Biochemist: The target is glutamine–fructose-6-phosphate aminotransferase from Enterobacteriaceae, possibly just one domain of it. The binder is an antibody Fv, numbered here sequentially along each chain.
Target: MDSRDPGTLLAARSGSPLVIGLGMGENFIASDQLALLPVTRRFIFLEEGDIAEVTRRTVEIFDKTGAEVKRQEIESNLQYDAGG
Starting heavy and light chains: VH: QVQLQESGPGLVKPSETLSLTCAVSGHPLGLLNLYGWIRQPPGRGLEWIGSIDVYGDTNTNPSLKSRATISVDTSKNQFSLKLNSVTAADTAVYYCARGALFAPNFQYWGQGTLVTVSS VL: DIQLTQSPSFLSASVGDRVTIICRASQGISSDLAWYQQKPGKAPKLLIYAASKLQSGVPSRFSGSGSGTEFTLTISSLQPEDFATYYCQQYYSDTLTFGQGTKVEIK

Modelled complex:
């Protein structure tokens, strides 16, 4: 963990699902979108080998070759989400 | 949306130092990014000058290594180029750019700034 | 340094033509090659990375292939907006280098 940048997390997907939740003024990391539904309906699913740099305001994703990539943002479409 | 913007004098006298700054906006300088300087003489091709990461580690084109210094200021979200002892051959459009640290193809570029070396 | 040599240096083609540009490296660079498009007065724009991967937002008529020492950029059906100069760039080495460029003119 890099203590020189305390608002920044690096998260790597290797062998298990990894999901980033996009919140208001804060971003979240979990292995399952269901764990994040209490706090957000907006998600980015990482692919195998991805590394994400996550701050309170930004998400930057790098694939297994080291290249920076854009992953699709997905919004929850559950009945009580009211966003639909 | 990351934006890069070069700034500095557009006219530099021979033998003096060319000094440019790239301001990065829309995103903090990234932990897994590489920040580069590339130049292009009028009507000519692209020449990589050098690159720096947020850790202060640099790589510089061997042809320019004796004259070029690249630095980074994470608190200002900027990185800079100094090129000493310039001649007319250093007249070029200077670009700053951002790529991935471990796969440095450059995805984001500044608009470029022309620096003319003339007495 | 790894030298990149593009061929041709200059070409003229009609709208709808298939255009092929070759980049040759002086030593093996695996697939660590990018292609850029540059229009007059503008910064270069990344088209292809990792020899064959299409950058987000780039039209599918652009494609790249190759590995090792020979790489190809193909435009499957040339459009008027494809008038530009094209550059390859390797990032296998810590010393980054560009090809000399290929200028594509539309007849």
């Amino acid at each position: 963990m890099d203590s020189r940048d305390p608002g920044t997390l690096l998260a790597a997907r290797s062998g298990s699902p990894l999901v980033i939740g996009l919140g208001m003024g804060e971003n979240f990391i979990a292995s399952d979108q269901l764990a994040l539904l209490p706090v957000t309906r907006r998600f980015i699913f990482l692919e195998e080998g991805d590394i994400a740099e996550v701050t309170r305001r930004t998400v930057e994703i790098f694939d297994k070759t080291g290249a920076e990539v854009k992953r699709q943002e997905i919004e929850s479409n559950l009945q009580y989400d009211a966003g639909g | 949306q990351v934006q890069l913007q070069e700034s500095g004098p557009g006219l530099v006298k021979p033998s003096e130092t060319l000094s440019l700054t790239c301001a990065v906006s829309g995103h903090p300088l990234g932990l897994l990014n590489l920040y580069g300087w590339i130049r292009q003489p009028p009507g000519r091709g692209l020449e990589w000058i050098g690159s720096i990461d947020v850790y202060g580690d640099t790589n510089t084109n061997p042809s320019l290594k004796s004259r070029a210094t690249i630095s980074v200021d994470t608190s200002k979200n900027q990185f800079s180029l100094k090129l000493n002892s310039v001649t007319a051959a250093d007249t070029a459009v200077y670009y700053c750019a951002r790529g991935a640290l471990f796969a440095p193809n450059f995805q984001y570029w500044g608009q470029g700034t022309l620096v003319t070396v003339s007495s | 340094d790894i030298q990149l040599t593009q061929s041709p240096s200059f070409l003229s083609a009609s709208v709808g033509d298939r255009v092929t540009i070759i980049c040759r490296a002086s030593q093996g660079i695996s697939s660590d090659l990018a292609w850029y498009q540059q229009k007059p007065g503008k910064a270069p724009k990344l088209l292809i990375y990792a020899a064959s991967k299409l950058q987000s937002g780039v039209p599918s008529r652009f494609s790249g292939s190759g590995s090792g020492t020979e790489f190809t950029l193909t435009i499957s059906s040339l459009q008027p907006e494809d008038f530009a100069t094209y550059y390859c760039q390797q990032y296998y080495s810590d010393t980054l280098t560009f090809g000399q460029g290929t200028k594509v003119e539309i007849k």
How does the starting design sit?

Structural biologist: Mostly on its heavy chain. In CDR-H1, L31 and L32 cover the target's L10, I51 and F62, while H27 meets T58 and E60. In CDR-H3, R98 forms salt bridges with the target's E60 and E68, A100 and A103 lie near A67, and Q107 hydrogen-bonds to the backbone of E68. The light chain adds Y49 against A67. Poses and binding outcomes alike are computed, not measured. This design is our first reference.

Biochemist: The first step is heavy A100Y. The alanine packs against the target's F62 and A67. What does a tyrosine do there?

Structural biologist: The replacement is predicted to be strongly damaging, so the reference stays. The model gives no reliable placement for Y100. Probably the ring is too bulky for a spot that alanine fills.

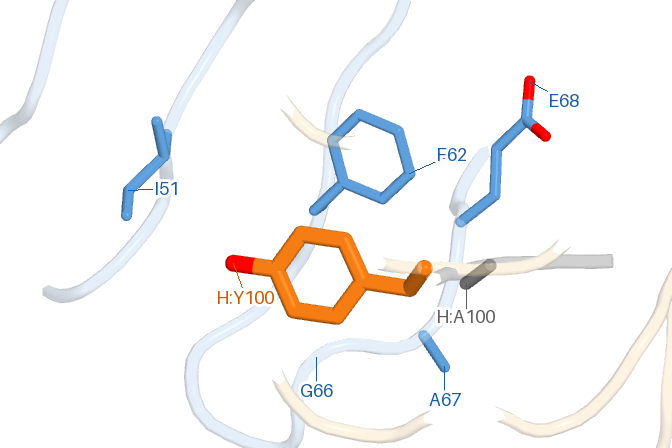
Heavy A100Y, with the old side chain in gray, the new one in orange and the target's I51, F62, G66, A67 and E68 in blue. Dashes in these pictures mark polar contacts in a single prediction; the text follows the consensus of the predictions, so the two can differ.

Biochemist: Next come heavy P28N and heavy F102R together. P28 has no steady target contact, and F102 only grazes the target's T65.

Structural biologist: The pair outperforms the reference in silico and becomes the new reference. N28 now comes near the target's D5, and R102 lightly touches K64, T65 and G66. These contacts are too slight to explain the gain, though polar side chains may suit these exposed loops better. The two effects can't be separated.

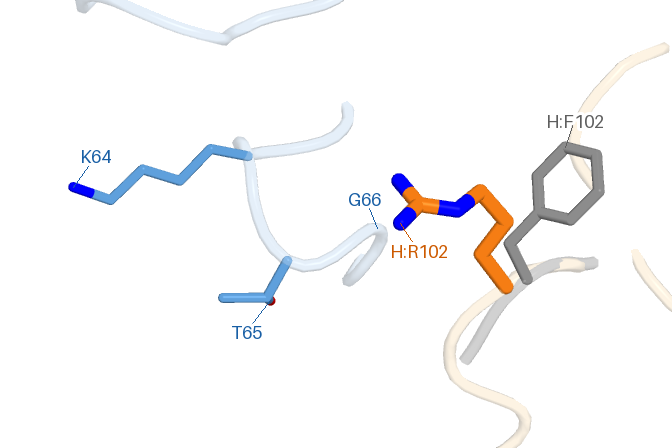
Heavy F102R beside the target's K64, T65 and G66.

Biochemist: Heavy L29S is next. L29 makes no steady contact with the target, so is there anything to lose?

Structural biologist: The calculation disfavors it, and L29 stays. S29 does gain a hydrogen bond to the target's E53, but H27 loses its packing on T58 and N33 its hydrogen bond to E68. Heavy Y35, V54 and N77 now lean on M1 instead. One new polar contact apparently doesn't repay that rearrangement.

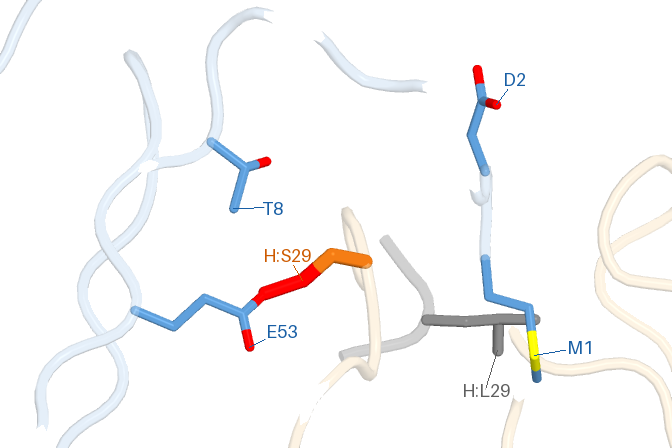
Heavy L29S, with the target's M1, D2, T8 and E53.

Biochemist: The following step combines heavy L32R, heavy R98H and light Y49V. L32 packs on the target's I51 and F62, R98 bridges E60 and E68, and Y49 rests on A67.

Structural biologist: Together they score far below the reference, which is kept. None of the three new residues has a trustworthy position. A likely reason is that the trio puts a charge against greasy I51 and F62 while weakening the positive charge facing two glutamates. The step doesn't say which replacement costs most.

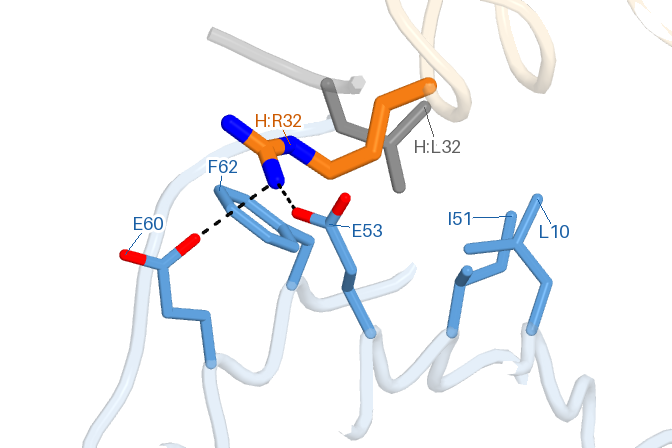
Heavy L32R near the target's L10, I51, E53, E60 and F62.

Biochemist: Now heavy N105L, in CDR-H3. The asparagine has no steady target contact.

Structural biologist: It is expected to enhance affinity, and it is carried forward. L105 doesn't touch the target either. Around it, Q107 now packs on the target's E68, light Y49 hydrogen-bonds to D63 and light A50 meets T65. In exchange, N33 loses its bond to E68, and A100 and A103 their packing on A67. The leucine may act indirectly, by settling the loop, but the contacts don't prove it.

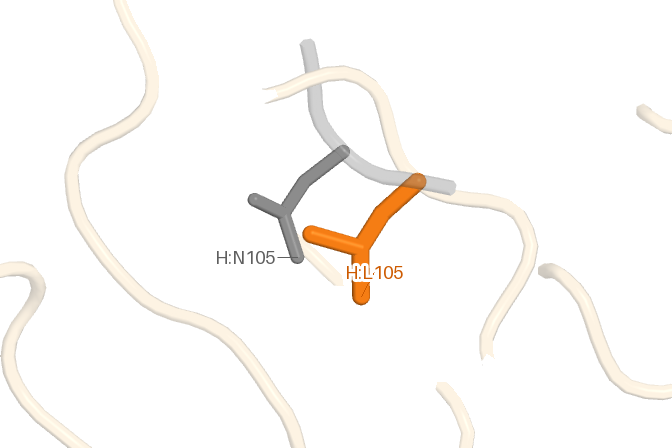
Heavy N105L, with no target residue close enough to be drawn.

Biochemist: Two positions along is heavy Q107I. Q107 hydrogen-bonds to the backbone of the target's E68 and packs on that residue.

Structural biologist: This one underperforms in silico, so Q107 remains. I107 still packs on E68 but can't form the hydrogen bond, the likeliest cost. Regained contacts from N33 to E68, and from A100 and A103 to A67, don't make up for it.

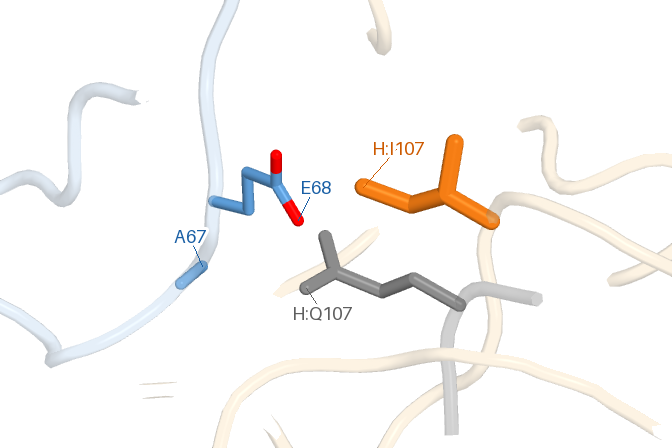
Heavy Q107I beside the target's A67 and E68.

Biochemist: What of heavy H27S, L31N and Y55L together? H27 packs on the target's T58 and E60 and hydrogen-bonds to E60. L31 packs on R4, T8, L10 and E53, with a backbone hydrogen bond to E53. Y55 has no steady contact.

Structural biologist: The trio is predicted to be tolerated, level with the reference, and isn't adopted. S27 keeps the bond to E60, while N31 trades greasy packing for hydrogen bonds to D2 and E53. L55 stays clear of the target. Polar gains and hydrophobic losses may simply balance.

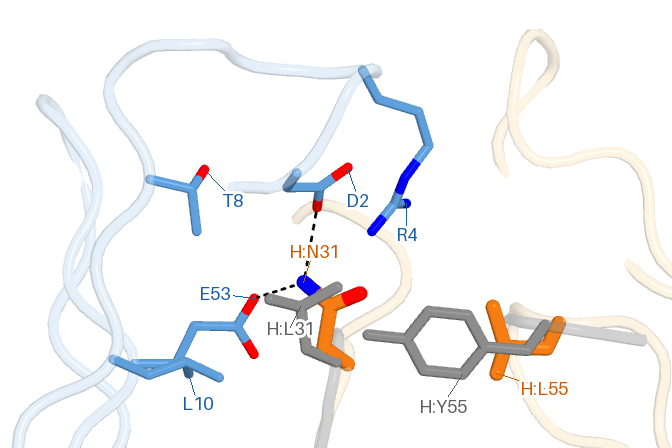
Heavy L31N and Y55L, with the target's D2, R4, T8, L10 and E53.

Biochemist: Heavy L31N returns, now with heavy G26V and light S56W. G26 barely meets the target's T58, L31 has the contacts just described, and S56 only brushes K70.

Structural biologist: This set is favored by the calculation and becomes the reference. N31 hydrogen-bonds to the target's D2, R4 and E53, and W56 packs on K70. V26 has no steady contact. H27 moves from T58 and E60 to R57, and Y108 picks up E68. An amide suits that charged cluster, and a broad ring can cover a lysine's chain, but the credit is shared.

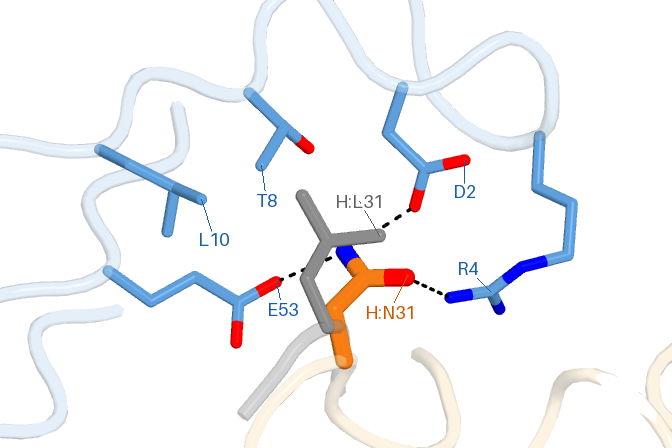
Heavy L31N among the target's D2, R4, T8, L10 and E53.

Biochemist: Then heavy H27S alone. H27 now hydrogen-bonds to and packs on the target's R57.

Structural biologist: There is no real change in predicted binding, and the reference holds. S27 only skims R57 and T58, and two neighboring contacts to R4, from L29 and T74, disappear. The histidine's contacts seem to carry little weight.

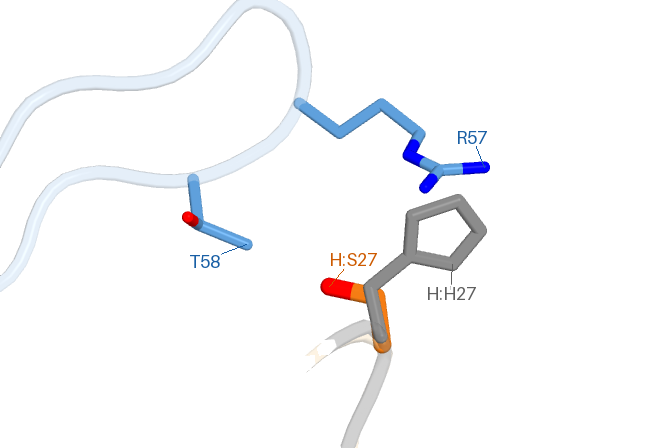
Heavy H27S with the target's R57 and T58.

Biochemist: Next, heavy Y55L, R98K and L101V. R98 bridges the target's E60 and E68, while Y55 and L101 have no steady contact.

Structural biologist: The result is about even with the reference, which stays. K98 keeps its salt bridge to E60 but not the one to E68, and L55 and V101 remain away from the target. Lysine preserves the positive charge, which probably matters most here.

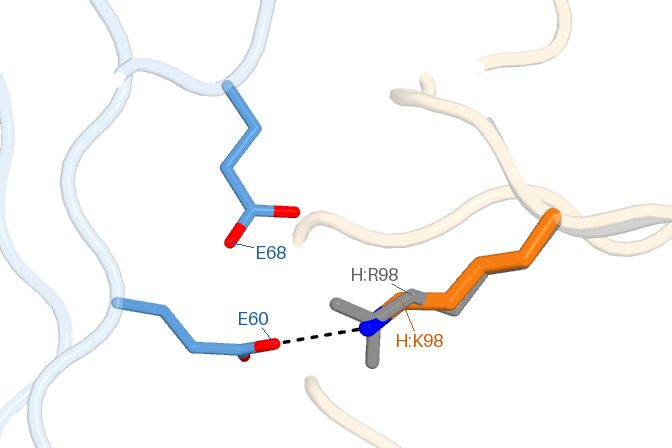
Heavy R98K facing the target's E60 and E68.

Biochemist: Heavy L32M, heavy V54Y and light Y49N follow. L32 packs on the target's L10 and F62, V54 on R4, and Y49 packs on A67 and hydrogen-bonds to D63.

Structural biologist: The combination is expected to reduce affinity and is set aside. M32 still covers L10, I51 and F62, but Y54 loses R4, and N49 swaps its contacts for a hydrogen bond to T65. N31 also loses its bonds to D2 and R4. Losing the aromatic ring at 49 may contribute, though no single replacement can be blamed.

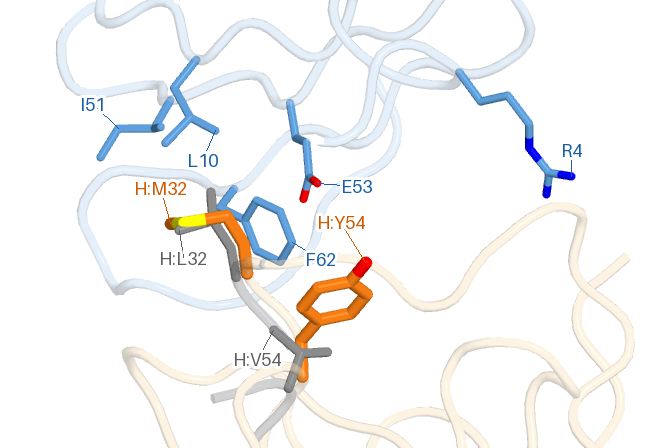
Heavy L32M and V54Y, with the target's R4, L10, I51, E53 and F62.

Biochemist: Heavy Q107E changes little in size. Q107 still bonds to the backbone of the target's E68 and packs on it.

Structural biologist: Even so, it is predicted to be severely damaging, and Q107 stays. The model can't place E107 with confidence. A negative charge beside E68 is likely repelled.

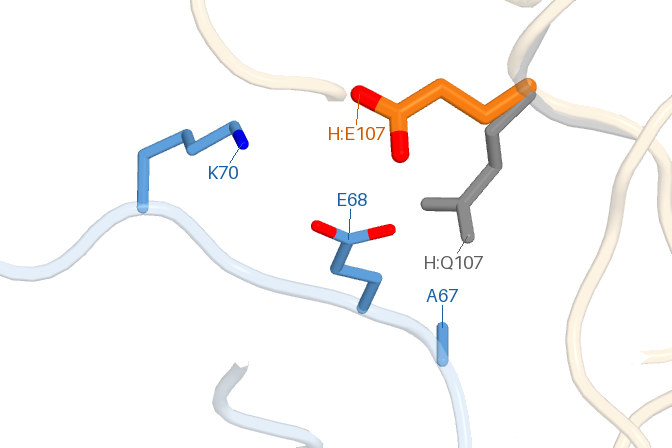
Heavy Q107E laid onto the earlier design's pose, with the target's A67, E68 and K70.

Biochemist: And heavy G30S with light Y49K and K53D? G30 grazes the target's R4, E53 and E60, Y49 meets D63 and A67, and K53 packs on T65.

Structural biologist: The trio falls far below the reference and is dropped. S30 gains hydrogen bonds to E53 and E60, and K49 keeps A67 but loses the bond to D63. D53 sits near D63, acid against acid, a plausible though unisolated cause.

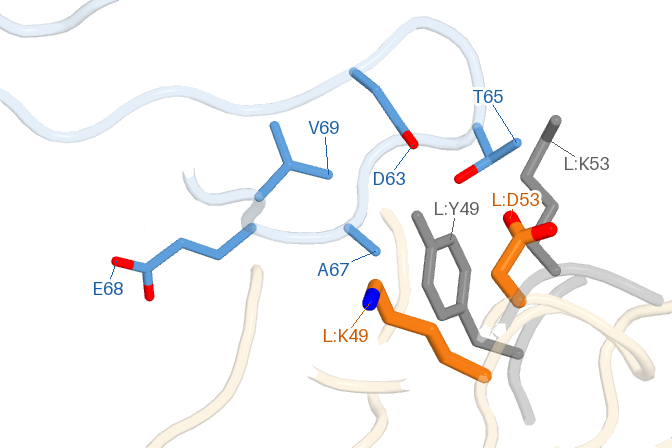
Light Y49K and K53D near the target's D63, T65, A67, E68 and V69.

Biochemist: Heavy A103G and Y108D are paired next. A103 packs on the target's G66, while Y108 hydrogen-bonds to E68 and K70 and packs on E68.

Structural biologist: The pair is strongly disfavored, so both original residues stay. G103 barely reaches T65 and G66, and D108 has no steady contact. Losing the tyrosine's contacts probably hurts, but the pair doesn't isolate it.

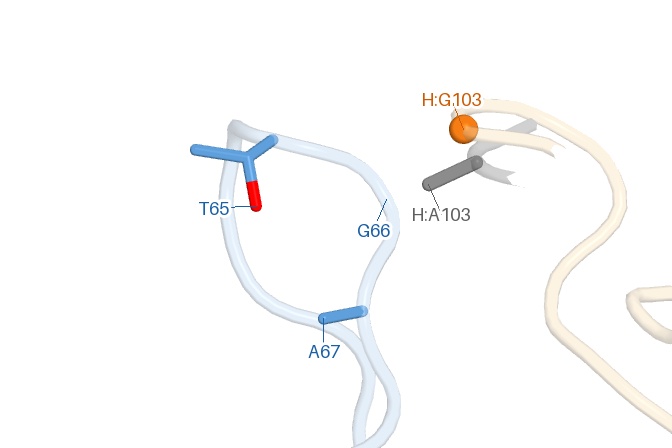
Heavy A103G with the target's T65, G66 and A67.

Biochemist: Heavy H27S comes back with Y55L. H27 touches the target's R57, and Y55 nothing steadily.

Structural biologist: They match the reference without beating it, so neither is taken up. S27 only skims R57 and T58, and L55 makes no steady contact. Both positions look permissive.

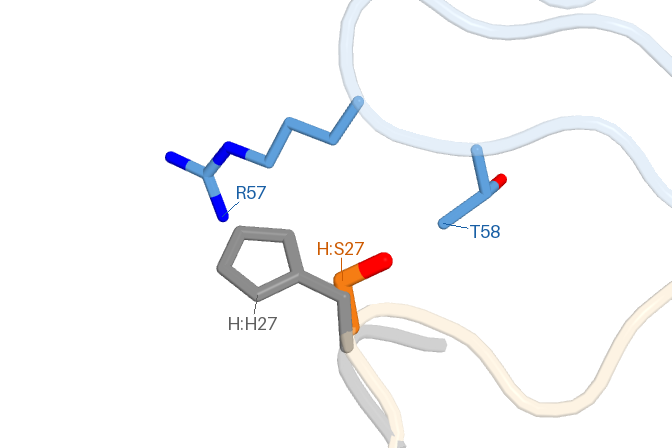
Heavy H27S beside the target's R57 and T58.

Biochemist: So which design finishes as the overall best?

Structural biologist: The one carrying heavy G26V, P28N, L31N, F102R and N105L with light S56W. It is predicted to bind far better than the start, with moderate confidence in its interface.
Final heavy and light chains: VH: QVQLQESGPGLVKPSETLSLTCAVSVHNLGNLNLYGWIRQPPGRGLEWIGSIDVYGDTNTNPSLKSRATISVDTSKNQFSLKLNSVTAADTAVYYCARGALRAPLFQYWGQGTLVTVSS VL: DIQLTQSPSFLSASVGDRVTIICRASQGISSDLAWYQQKPGKAPKLLIYAASKLQWGVPSRFSGSGSGTEFTLTISSLQPEDFATYYCQQYYSDTLTFGQGTKVEIK

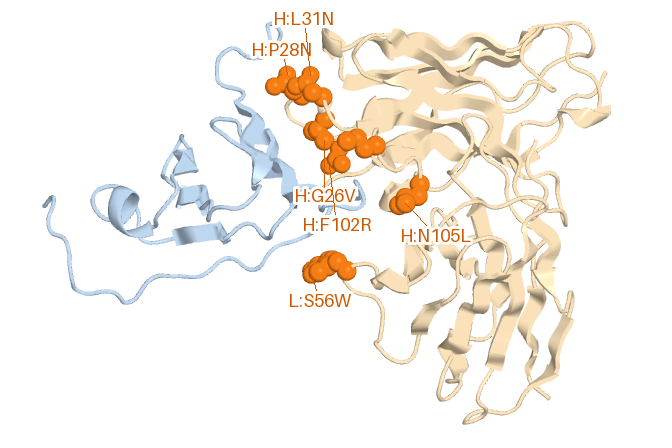
The whole final complex, with the target pale blue, the binder pale orange and the side chains that differ from the start as orange spheres.

Biochemist: What does this target want from a binder?

Structural biologist: The predictions favor a positive side chain at heavy 98, facing the target's E60 and E68; arginine serves, and lysine is tolerated. Heavy 107 wants a neutral side chain that can hydrogen-bond, since isoleucine scores lower and glutamate much lower. Heavy 100 should stay small.

In CDR-H1, leucine at 29 is preferred to serine. L32 faces greasy L10 and F62, so a hydrophobic residue makes sense, though its replacements were only tested in groups. Asparagine at 31 suits D2, R4 and E53, but its benefit appears only in company.

Biochemist: And elsewhere?

Structural biologist: Leucine at heavy 105 helps without touching the target. Arginine at heavy 102 and tryptophan at light 56 belong to favored groups, so their credit is provisional. Keeping tyrosine at heavy 108 and light 49 is prudent, because every group that replaces either one loses. Heavy 27 and 55 leave room for change. Above all, avoid adding acids near D63 and E68; the clearest warning is Q107E, tested alone.